Substitutions in a nanobody modelled against a cyclophilin-like domain

The target was a cyclophilin TM1367-like domain-containing protein.

Target sequence: MSTKIKIHTASTGYVEAEIIEEKNPETSKAIIDSLPFESSASTWGEEVYFSIPVDVNEEKSQQEVEIGDCGYWPSGNCFCIFFGRTPASSGDKPVAASPVNVFGRVLGDPKVFNKVKDGETIKVEKA

Starting nanobody, numbered sequentially rather than by an antibody scheme: QVQLQESGGGLVQPGGSLTLSCAASGYTFSYAAMGWFRQAPGKENEGVAAINDDGSFTTYADSVKGRFTISRDNAKDTVYLRMNSLKPEDTAIYYCASKYANKETGIAKTYWGQGTQVTVSS

Predicted starting complex, target first:
């Protein structure tokens, strides 16, 4: 069973993602239980990240992730969306600045997040 | 007010070395991952190197691996980029950037320096 969420900014409109509970189940549950939330987006290369009201520990974390992955950054309590190269990447694959708990995946083309500007309101809710 | 100030740029011959510094103020430096980016004329801004908050993990773009070293000194709120074996294609404005998040305040934001010019030419 997978939960679908929708992510909204003025620049992107609504973008759907799905929660992948088996990778990091405690992280996934905490995020689902905290929906909906709203924050201010920031960028880091081809990554969008924003603070969320979720405080969970490192789980089965990883630094190398896939394009389209949604990850949770425990040190910063952040929701991260990876859509390409970050400053940590040696190739085209995203590399998180610190290990993240991957909990979801953008449905459709994740490169739409290239449109997001620093400071934009970003909202996440159940689809 | 958060400030990041780069220094150490300049003109150097191919094969030469430079060390860039970036002094941070106005926030808790140890809460941030740090990165160096560069932008050559007519090119997109690209990530060059990154280091996590405690310095335990570093990574580099393929084009600079083995030549550049990122480090940080959290007691001095400073991140460094040591650049060896410089090539003309390393010519760019180099920017320090901070991926900051403070879970107590809920602030998560990228801060940028003003840049320092590195020119590699004979």
């Amino acid at each position: 069973m997978s939960t679908k969420i929708k992510i909204h900014t003025a620049s992107t409109g609504y973008v759907e993602a799905e929660i992948i509970e088996e990778k990091n189940p405690e992280t996934s549950k905490a995020i689902i239980d905290s929906l909906p939330f709203e924050s201010s987006a920031s960028t880091w290369g081809e990554e969008v990240y924003f603070s969320i009201p979720v405080d969970v520990n490192e789980e089965k974390s990883q630094q190398e992730v896939e394009i389209g992955d949604c990850g949770y950054w425990p040190s910063g309590n952040c929701f991260c969306i990876f859509f390409g190269r970050t400053p940590a990447s040696s190739g085209d694959k995203p590399v998180a600045a610190s290990p993240v708990n991957v909990f979801g995946r953008v449905l459709g083309d994740p490169k739409v997040f290239n449109k997001v500007k620093d400071g934009e309101t970003i909202k996440v809710e159940k689809a | 007010q958060v400030q990041l100030q780069e220094s150490g740029g300049g003109l150097v011959q191919p094969g030469g070395s430079l060390t860039l510094s970036c002094a941070a103020s106005g926030y808790t430096f140890s809460y941030a991952a740090m990165g160096w980016f560069r932008q050559a004329p007519g090119k997109e801004n690209e990530g060059v190197a990154a280091i996590n908050d405690d310095g335990s993990f570093t990574t580099y773009a393929d084009s600079v691996k083995g030549r550049f070293t990122i480090s940080r000194d959290n007691a001095k709120d400073t991140v460094y980029l040591r650049m060896n074996s410089l090539k003309p294609e390393d010519t760019a404005i180099y920017y320090c950037a901070s991926k900051y998040a403070n879970k107590e305040t809920g602030i998560a934001k990228t801060y940028w320096g003003q840049g320092t010019q590195v020119t590699v030419s004979s």

All structures and all effects on binding were computed predictions, not measurements.

The first mutant combined Lys99→Val and Thr110→Phe in CDR3. Lys99 had packed against target Trp44, Tyr49 and Trp73 and formed a salt bridge with Glu47, while Thr110 had touched target Trp44 and hydrogen-bonded to Thr43 and Tyr49. When both were applied, predicted binding weakened sharply. No reliable pose emerged. Loss of the charge, the hydroxyl or both may have been responsible.

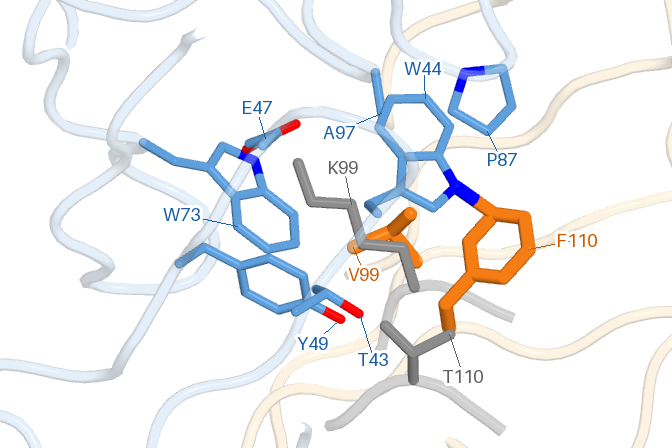
Lys99→Val and Thr110→Phe near target Thr43, Trp44, Glu47, Tyr49 and Trp73, with old side chains gray, new ones orange and target residues blue. The close-ups each come from a single predicted structure, whose polar contacts are dashed; the description keeps to bonds found in a majority of the models.

Ala108→Ile enlarged a CDR3 residue that lay against target Tyr49 and hydrogen-bonded through its backbone to Ser42. When it was introduced into the starting design, modelled binding was greatly weakened. Ile108 reached target Gly76 and Cys78 but lost the Ser42 bond, and the backbone bonds from binder Gly106 to target Ser51 and binder Lys109 to target Tyr49 also disappeared. The extra bulk probably displaced the loop.

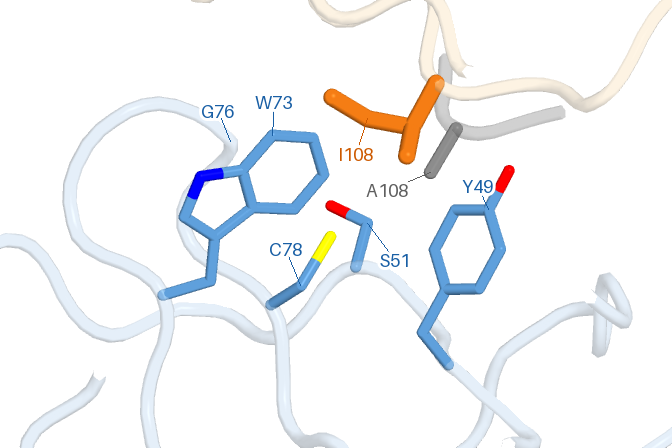
Ala108→Ile with target Tyr49, Ser51, Trp73, Gly76 and Cys78.

Ser98→Asp altered a CDR3 residue that only grazed target Trp44. This variant lost predicted affinity. Asp98 brushed target Trp44 and Tyr49 without finding a partner for its charge, which may have been costly beside aromatic rings.

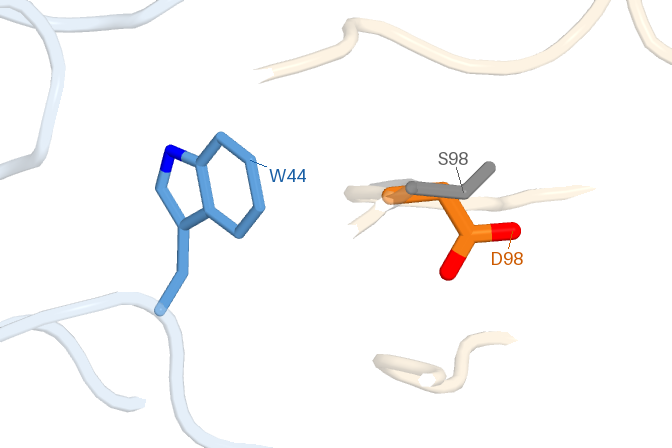
Ser98→Asp beside target Trp44.

Phe57→Trp in CDR2 was paired with Ala101→Gln in CDR3. Phe57 had rested on target Gln63, and Ala101 on target Trp73 and Gly76. With both substitutions, computed affinity fell. Trp57 moved to target Ala88, and Gln101 traded the Trp73 contact for a hydrogen bond to the Ser75 backbone. Binder Lys103 lost its salt bridge to target Asp55, suggesting that the larger residues shifted the interface at a cost the new bonds did not repay.

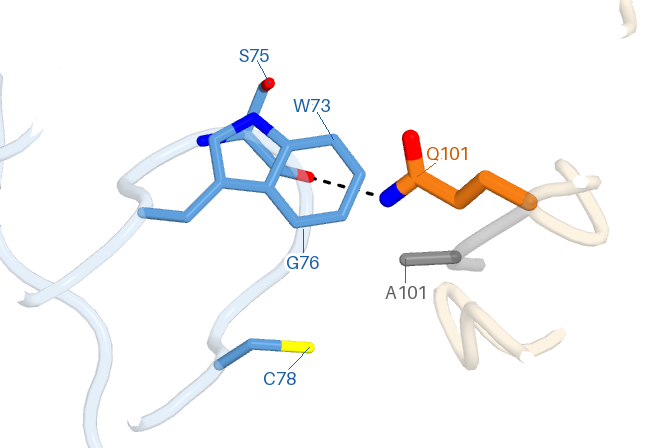
Ala101→Gln with target Trp73, Ser75, Gly76 and Cys78.

Ala108→Lys placed a long, charged side chain where alanine had met target Tyr49 and Ser42. Our calculations indicated that it strongly disfavored complex formation. The binder could not be placed with confidence. As with isoleucine, a shortage of room was the likely cause.

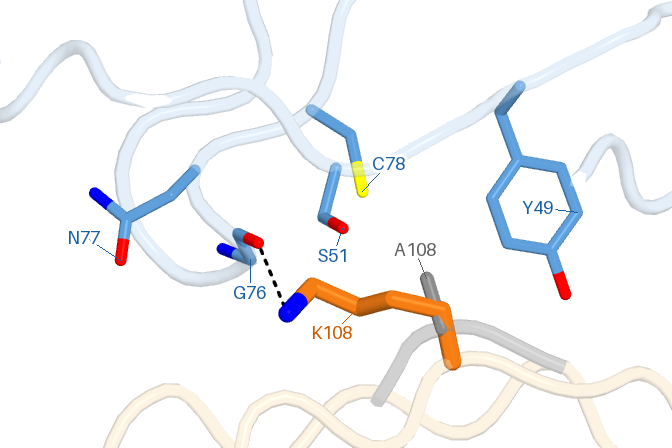
Ala108→Lys with target Tyr49, Ser51, Gly76, Asn77 and Cys78.

Lys99→Leu and Ala101→Ser changed two residues that touched target Trp73, the lysine also pairing with target Glu47. With these in place, predicted binding was much weaker than for the best design so far. Leu99 retained the aromatic contacts but could form no salt bridge, Ser101 made only glancing contact, and binder Lys103 left target Asp55 and Asn77. Hydrophobic packing at position 99 appeared insufficient, although the serine may have shared the blame.

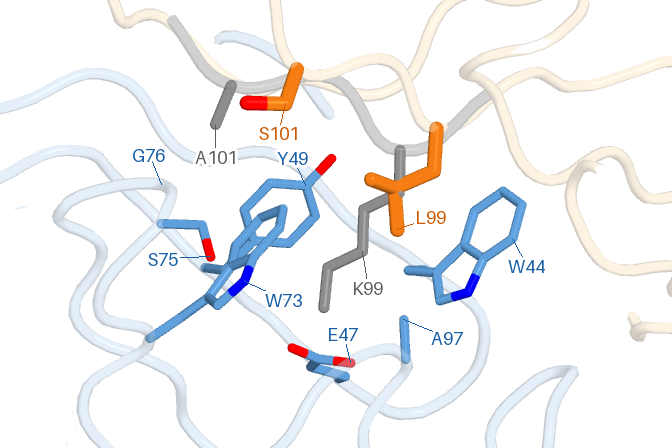
Lys99→Leu and Ala101→Ser with target Trp44, Glu47, Tyr49, Trp73, Ser75 and Gly76.

Thr110→His replaced the threonine that contacted target Thr43, Trp44 and Tyr49. When it was applied, the modelled interaction weakened. His110 kept the bond to the Thr43 backbone and its own backbone bond to Tyr49, and added one to target Asp118. However, it lost the Trp44 packing and the side-chain bond to Tyr49, which suggested that threonine's compact pairing of methyl and hydroxyl fitted better.

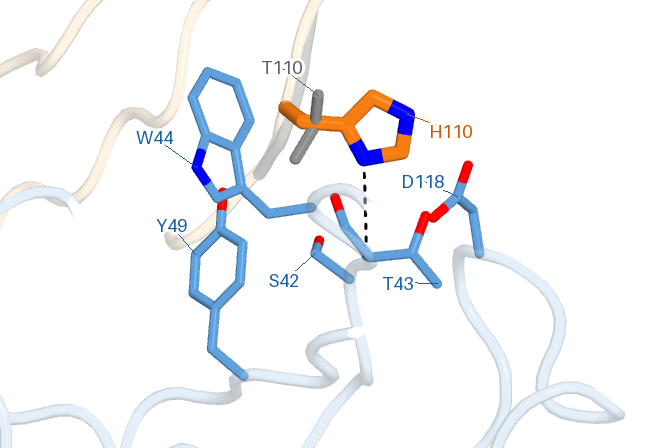
Thr110→His with target Ser42, Thr43, Trp44, Tyr49 and Asp118.

Ser98→Tyr put an aromatic ring on the binder position at the fringe of target Trp44. When it was introduced into the best design so far, predicted binding was weakened. Tyr98 still scarcely reached Trp44, and binder Asp62 gained a backbone bond with target Ser90. These contacts did not explain the loss, though both replacements of this serine were larger and may have disturbed the base of CDR3.

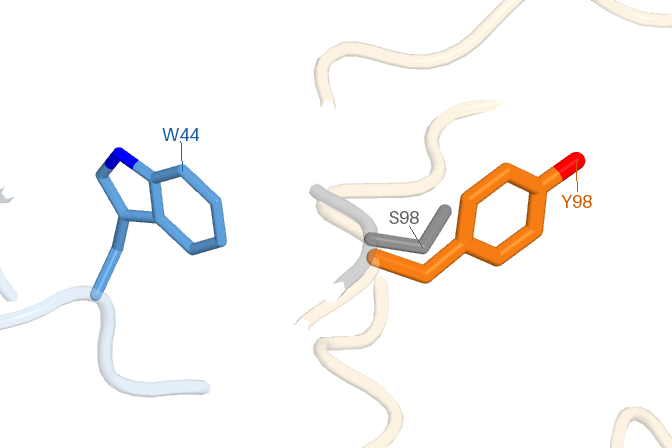
Ser98→Tyr beside target Trp44.

Ala97→Gly removed a binder methyl group that lay against target Trp44. The variant kept about the same predicted affinity and was not carried forward. Gly97 had little contact with Trp44, while binder Asn52 and Phe57 gained packing on target Ser98 and Pro99, respectively. The methyl was apparently dispensable, or these gains offset its loss.

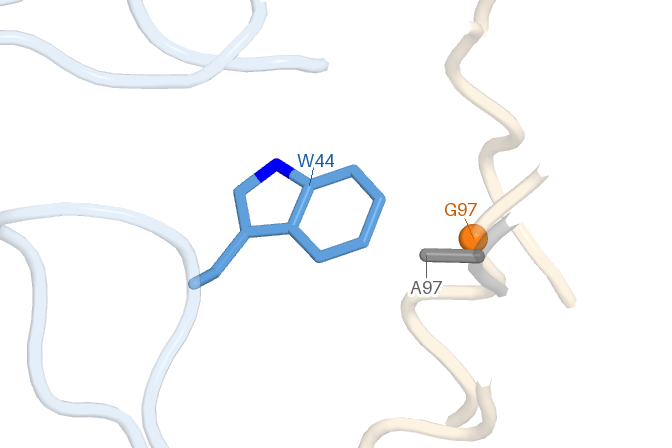
Ala97→Gly beside target Trp44.

Thr59→Ile in CDR2 was combined with Lys99→Asp. Thr59 had packed on target Ala88 and hydrogen-bonded to its backbone, and Lys99 had paired with target Glu47 amid the aromatic residues. With both in the binder, computed affinity fell steeply. The prediction gave no dependable pose. Repulsion between Asp99 and Glu47 was a plausible cause, but the isoleucine's effect could not be separated.

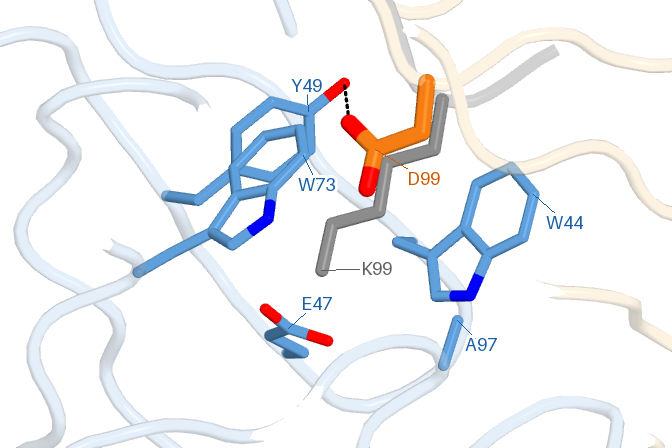
Lys99→Asp with target Trp44, Glu47, Tyr49 and Trp73.

The next mutant carried Lys103→His and Thr110→Val in CDR3. Lys103 had engaged target Asp55 and Asn77, and Thr110 had hydrogen-bonded to target Thr43 and Tyr49. Our calculations indicated that the pair disfavored complex formation. His103 kept only the Asn77 contact, and Val110 packed on target Trp44 and Tyr49 without hydrogen bonds. Binder Tyr100 gained a backbone bond to Tyr49, but this probably could not replace the lost polar interactions.

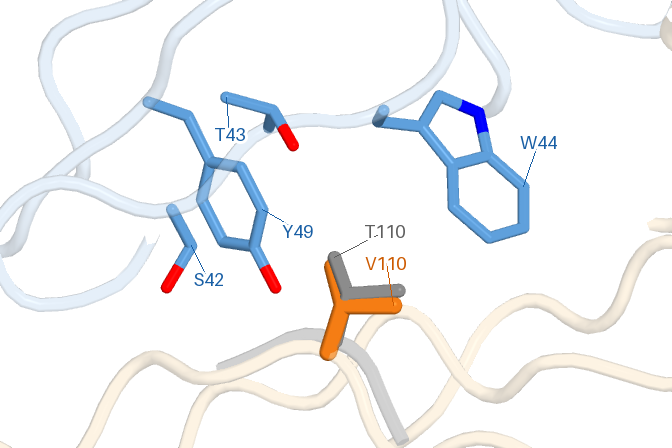
Thr110→Val with target Ser42, Thr43, Trp44 and Tyr49.

Gly35→Glu in CDR1 accompanied Ala108→Thr. Gly35 had been marginally in contact with target Trp44, and Ala108 had met target Ser42 and Tyr49. With these in place, modelled binding was far weaker than for the best design so far. Thr108 kept the alanine's contacts and added a hydrogen bond to Ser42. Glu35 pressed against target Trp44, Pro87 and Ala88, while binder Phe37 lost Trp44 and Pro87. The glutamate may have crowded a nonpolar patch, though the larger residue at 108 could also have contributed.

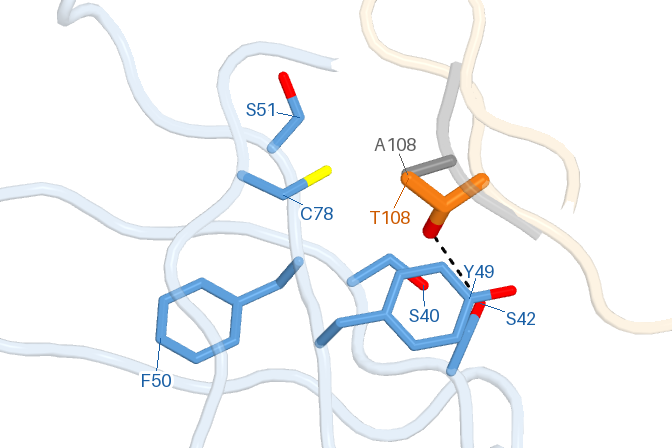
Ala108→Thr with target Ser40, Ser42, Tyr49, Phe50, Ser51 and Cys78.

Lys99→Ile and Tyr100→Phe changed the partner of target Glu47 and its CDR3 neighbor, which lightly touched target Tyr49. When they were applied, predicted binding weakened greatly. Ile99 stayed on target Trp44 and Trp73 but lost Tyr49 and the salt bridge, and Phe100 made no lasting contact. Binder Ala50, Phe57 and Asp62 also lost contacts, consistent with the lysine helping to position the whole nanobody.

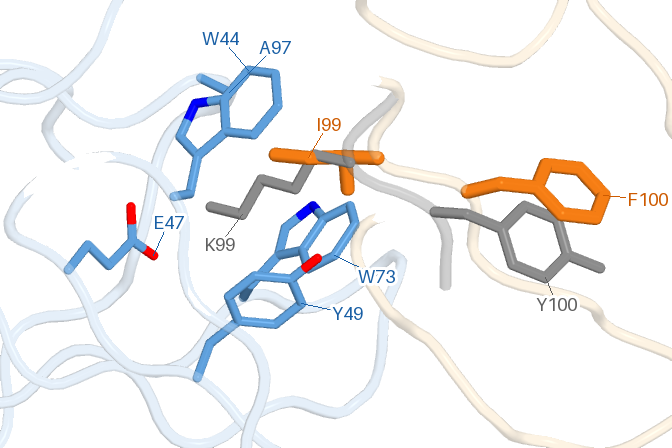
Lys99→Ile and Tyr100→Phe with target Trp44, Glu47, Tyr49 and Trp73.

Thr59→Glu was paired with Gly106→Pro in CDR3. Thr59 had hydrogen-bonded to target Ala88, and the Gly106 backbone to target Ser51. When both were introduced, predicted binding was improved, and this mutant became the best design so far. Both hydrogen bonds were lost, but Glu59 packed on target Ala88 and Ser90, and binder Asp62 gained a backbone bond with Ser90. Pro106 only skimmed Ser51 and may have stiffened the loop in a favorable shape, although neither substitution could be credited alone.

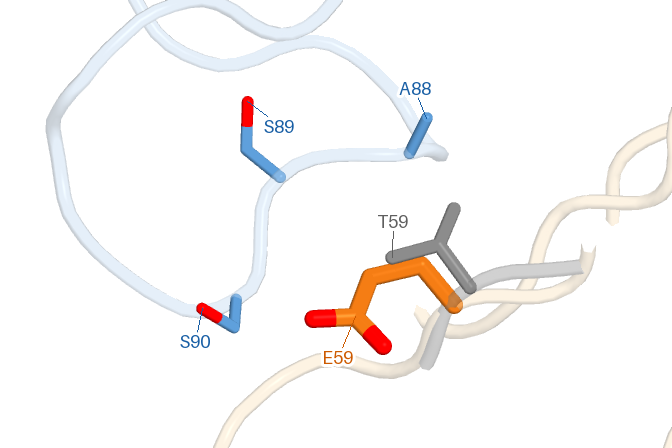
Thr59→Glu with target Ala88, Ser89 and Ser90.

On this new background, Lys99→Leu and Thr110→Lys replaced the two residues that shared target Trp44 and Tyr49. The variant lost a great deal of predicted affinity. No trustworthy pose was obtained. A lysine at 110 apparently could not substitute for the one facing target Glu47, and it may have been too long for the threonine's site.

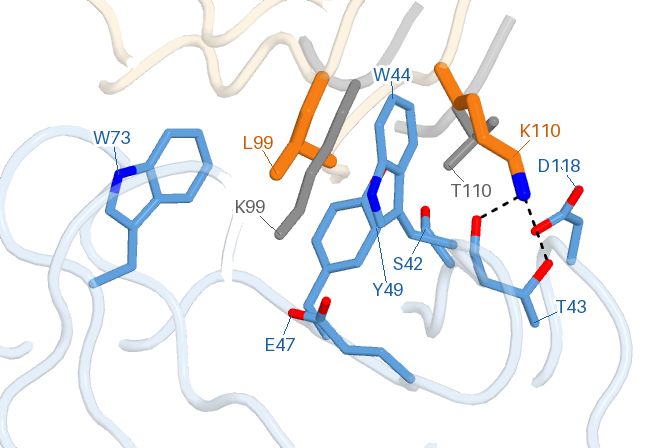
Thr110→Lys and Lys99→Leu with target Thr43, Trp44, Glu47, Tyr49, Trp73 and Asp118.

Glu59→Asp shortened the residue lying on target Ala88 and Ser90, and Thr110→Asn altered the one contacting target Thr43, Trp44 and Tyr49. With both in the binder, computed affinity dropped markedly. Asp59 kept only Ala88, and binder Asp62 lost its backbone bond with Ser90. Like histidine, Asn110 gave up the Trp44 packing and the side-chain bond to Tyr49, which probably accounted for part of the decline.

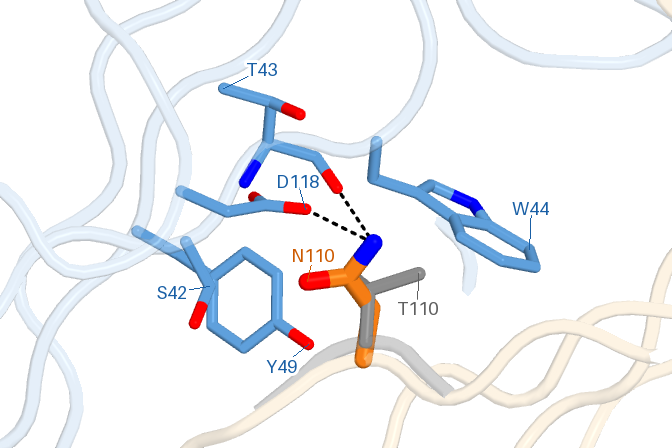
Thr110→Asn with target Ser42, Thr43, Trp44, Tyr49 and Asp118.

Ala50→Gly and Asn52→Asp both lay in CDR2. Ala50 had packed against target Pro87 and Ala88, whereas Asn52 had been at the edge of target Ala97. Our calculations indicated that these substitutions disfavored complex formation. Gly50 exchanged its packing for a backbone bond with Pro87, and Asp52 remained peripheral. The missing methyl or the unpaired charge may have outweighed that bond.

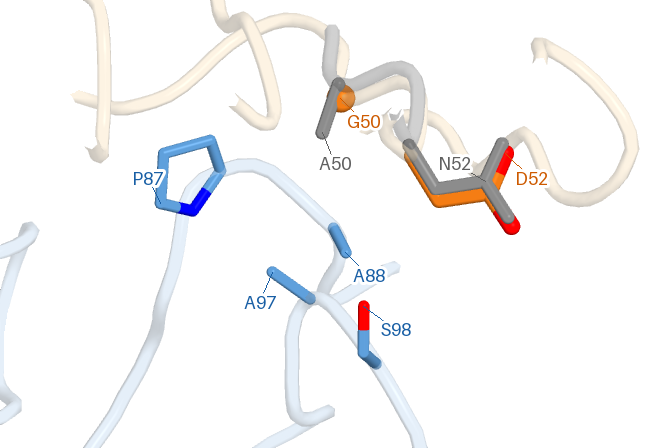
Ala50→Gly and Asn52→Asp with target Pro87, Ala88, Ala97 and Ser98.

Glu59→Gly removed the side chain resting on target Ala88 and Ser90. With it in place, predicted binding was stronger than for the best design so far, and the substitution was kept. Gly59 hardly touched target Pro87 and Ala88, but binder Phe57 gained packing on target Val95, and binder Ala108 on target Phe50. Removing the bulk and charge may have let the two surfaces settle closer together.

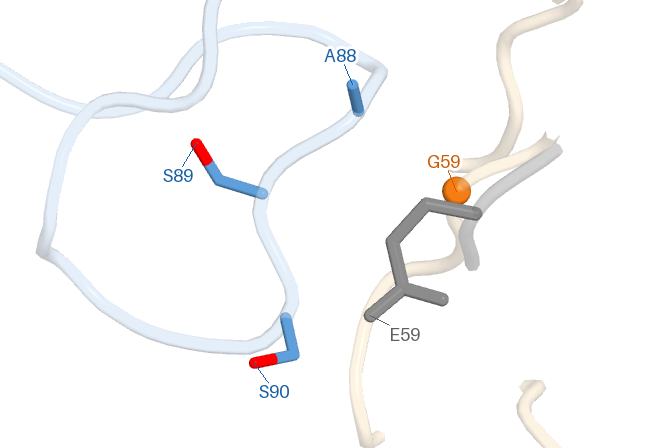
Glu59→Gly with target Ala88, Ser89 and Ser90.

This mutant was the best design overall, differing from the start by Thr59→Gly and Gly106→Pro. Its interface was modelled with confidence, and its predicted binding was far better than that of the starting nanobody.

Final sequence: QVQLQESGGGLVQPGGSLTLSCAASGYTFSYAAMGWFRQAPGKENEGVAAINDDGSFTGYADSVKGRFTISRDNAKDTVYLRMNSLKPEDTAIYYCASKYANKETPIAKTYWGQGTQVTVSS

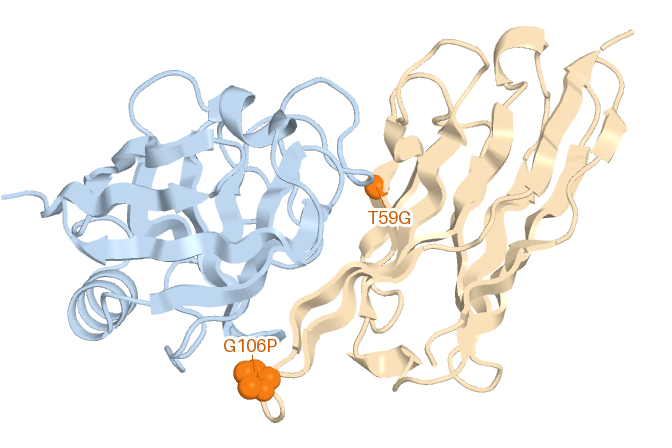
The final complex, with the target pale blue, the binder pale orange and the side chains that differ from the start as orange spheres.

The predictions favored a binder anchored by CDR3 on target Trp44, Tyr49 and Trp73. At binder position 99 they favored lysine, whose aliphatic stem packed on these rings while its charge paired with target Glu47. Every mutant lacking it fared much worse, though each carried a second substitution. Position 110 was best served by threonine, which combined packing with hydrogen bonding, and position 108 by alanine, which appeared to leave room for the loop backbone to bond to target Ser42 and Tyr49. Ala101 against target Trp73 and Lys103 opposite target Asp55 were also worth retaining, on evidence from paired substitutions only.

Around target Pro87 and Ala88, the predictions favored nonpolar packing by binder Phe37, Ala50 and Phe57, with glycine at 59 and Asp62 against target Ser90. Proline at 106 was part of both improved designs but was never tested alone. The changes to avoid were larger side chains at binder positions 98 and 108, replacement of Lys99 or Thr110, and probably a bulky acid at 35. New hydrogen bonds seldom improved predicted binding when they came at the expense of established contacts.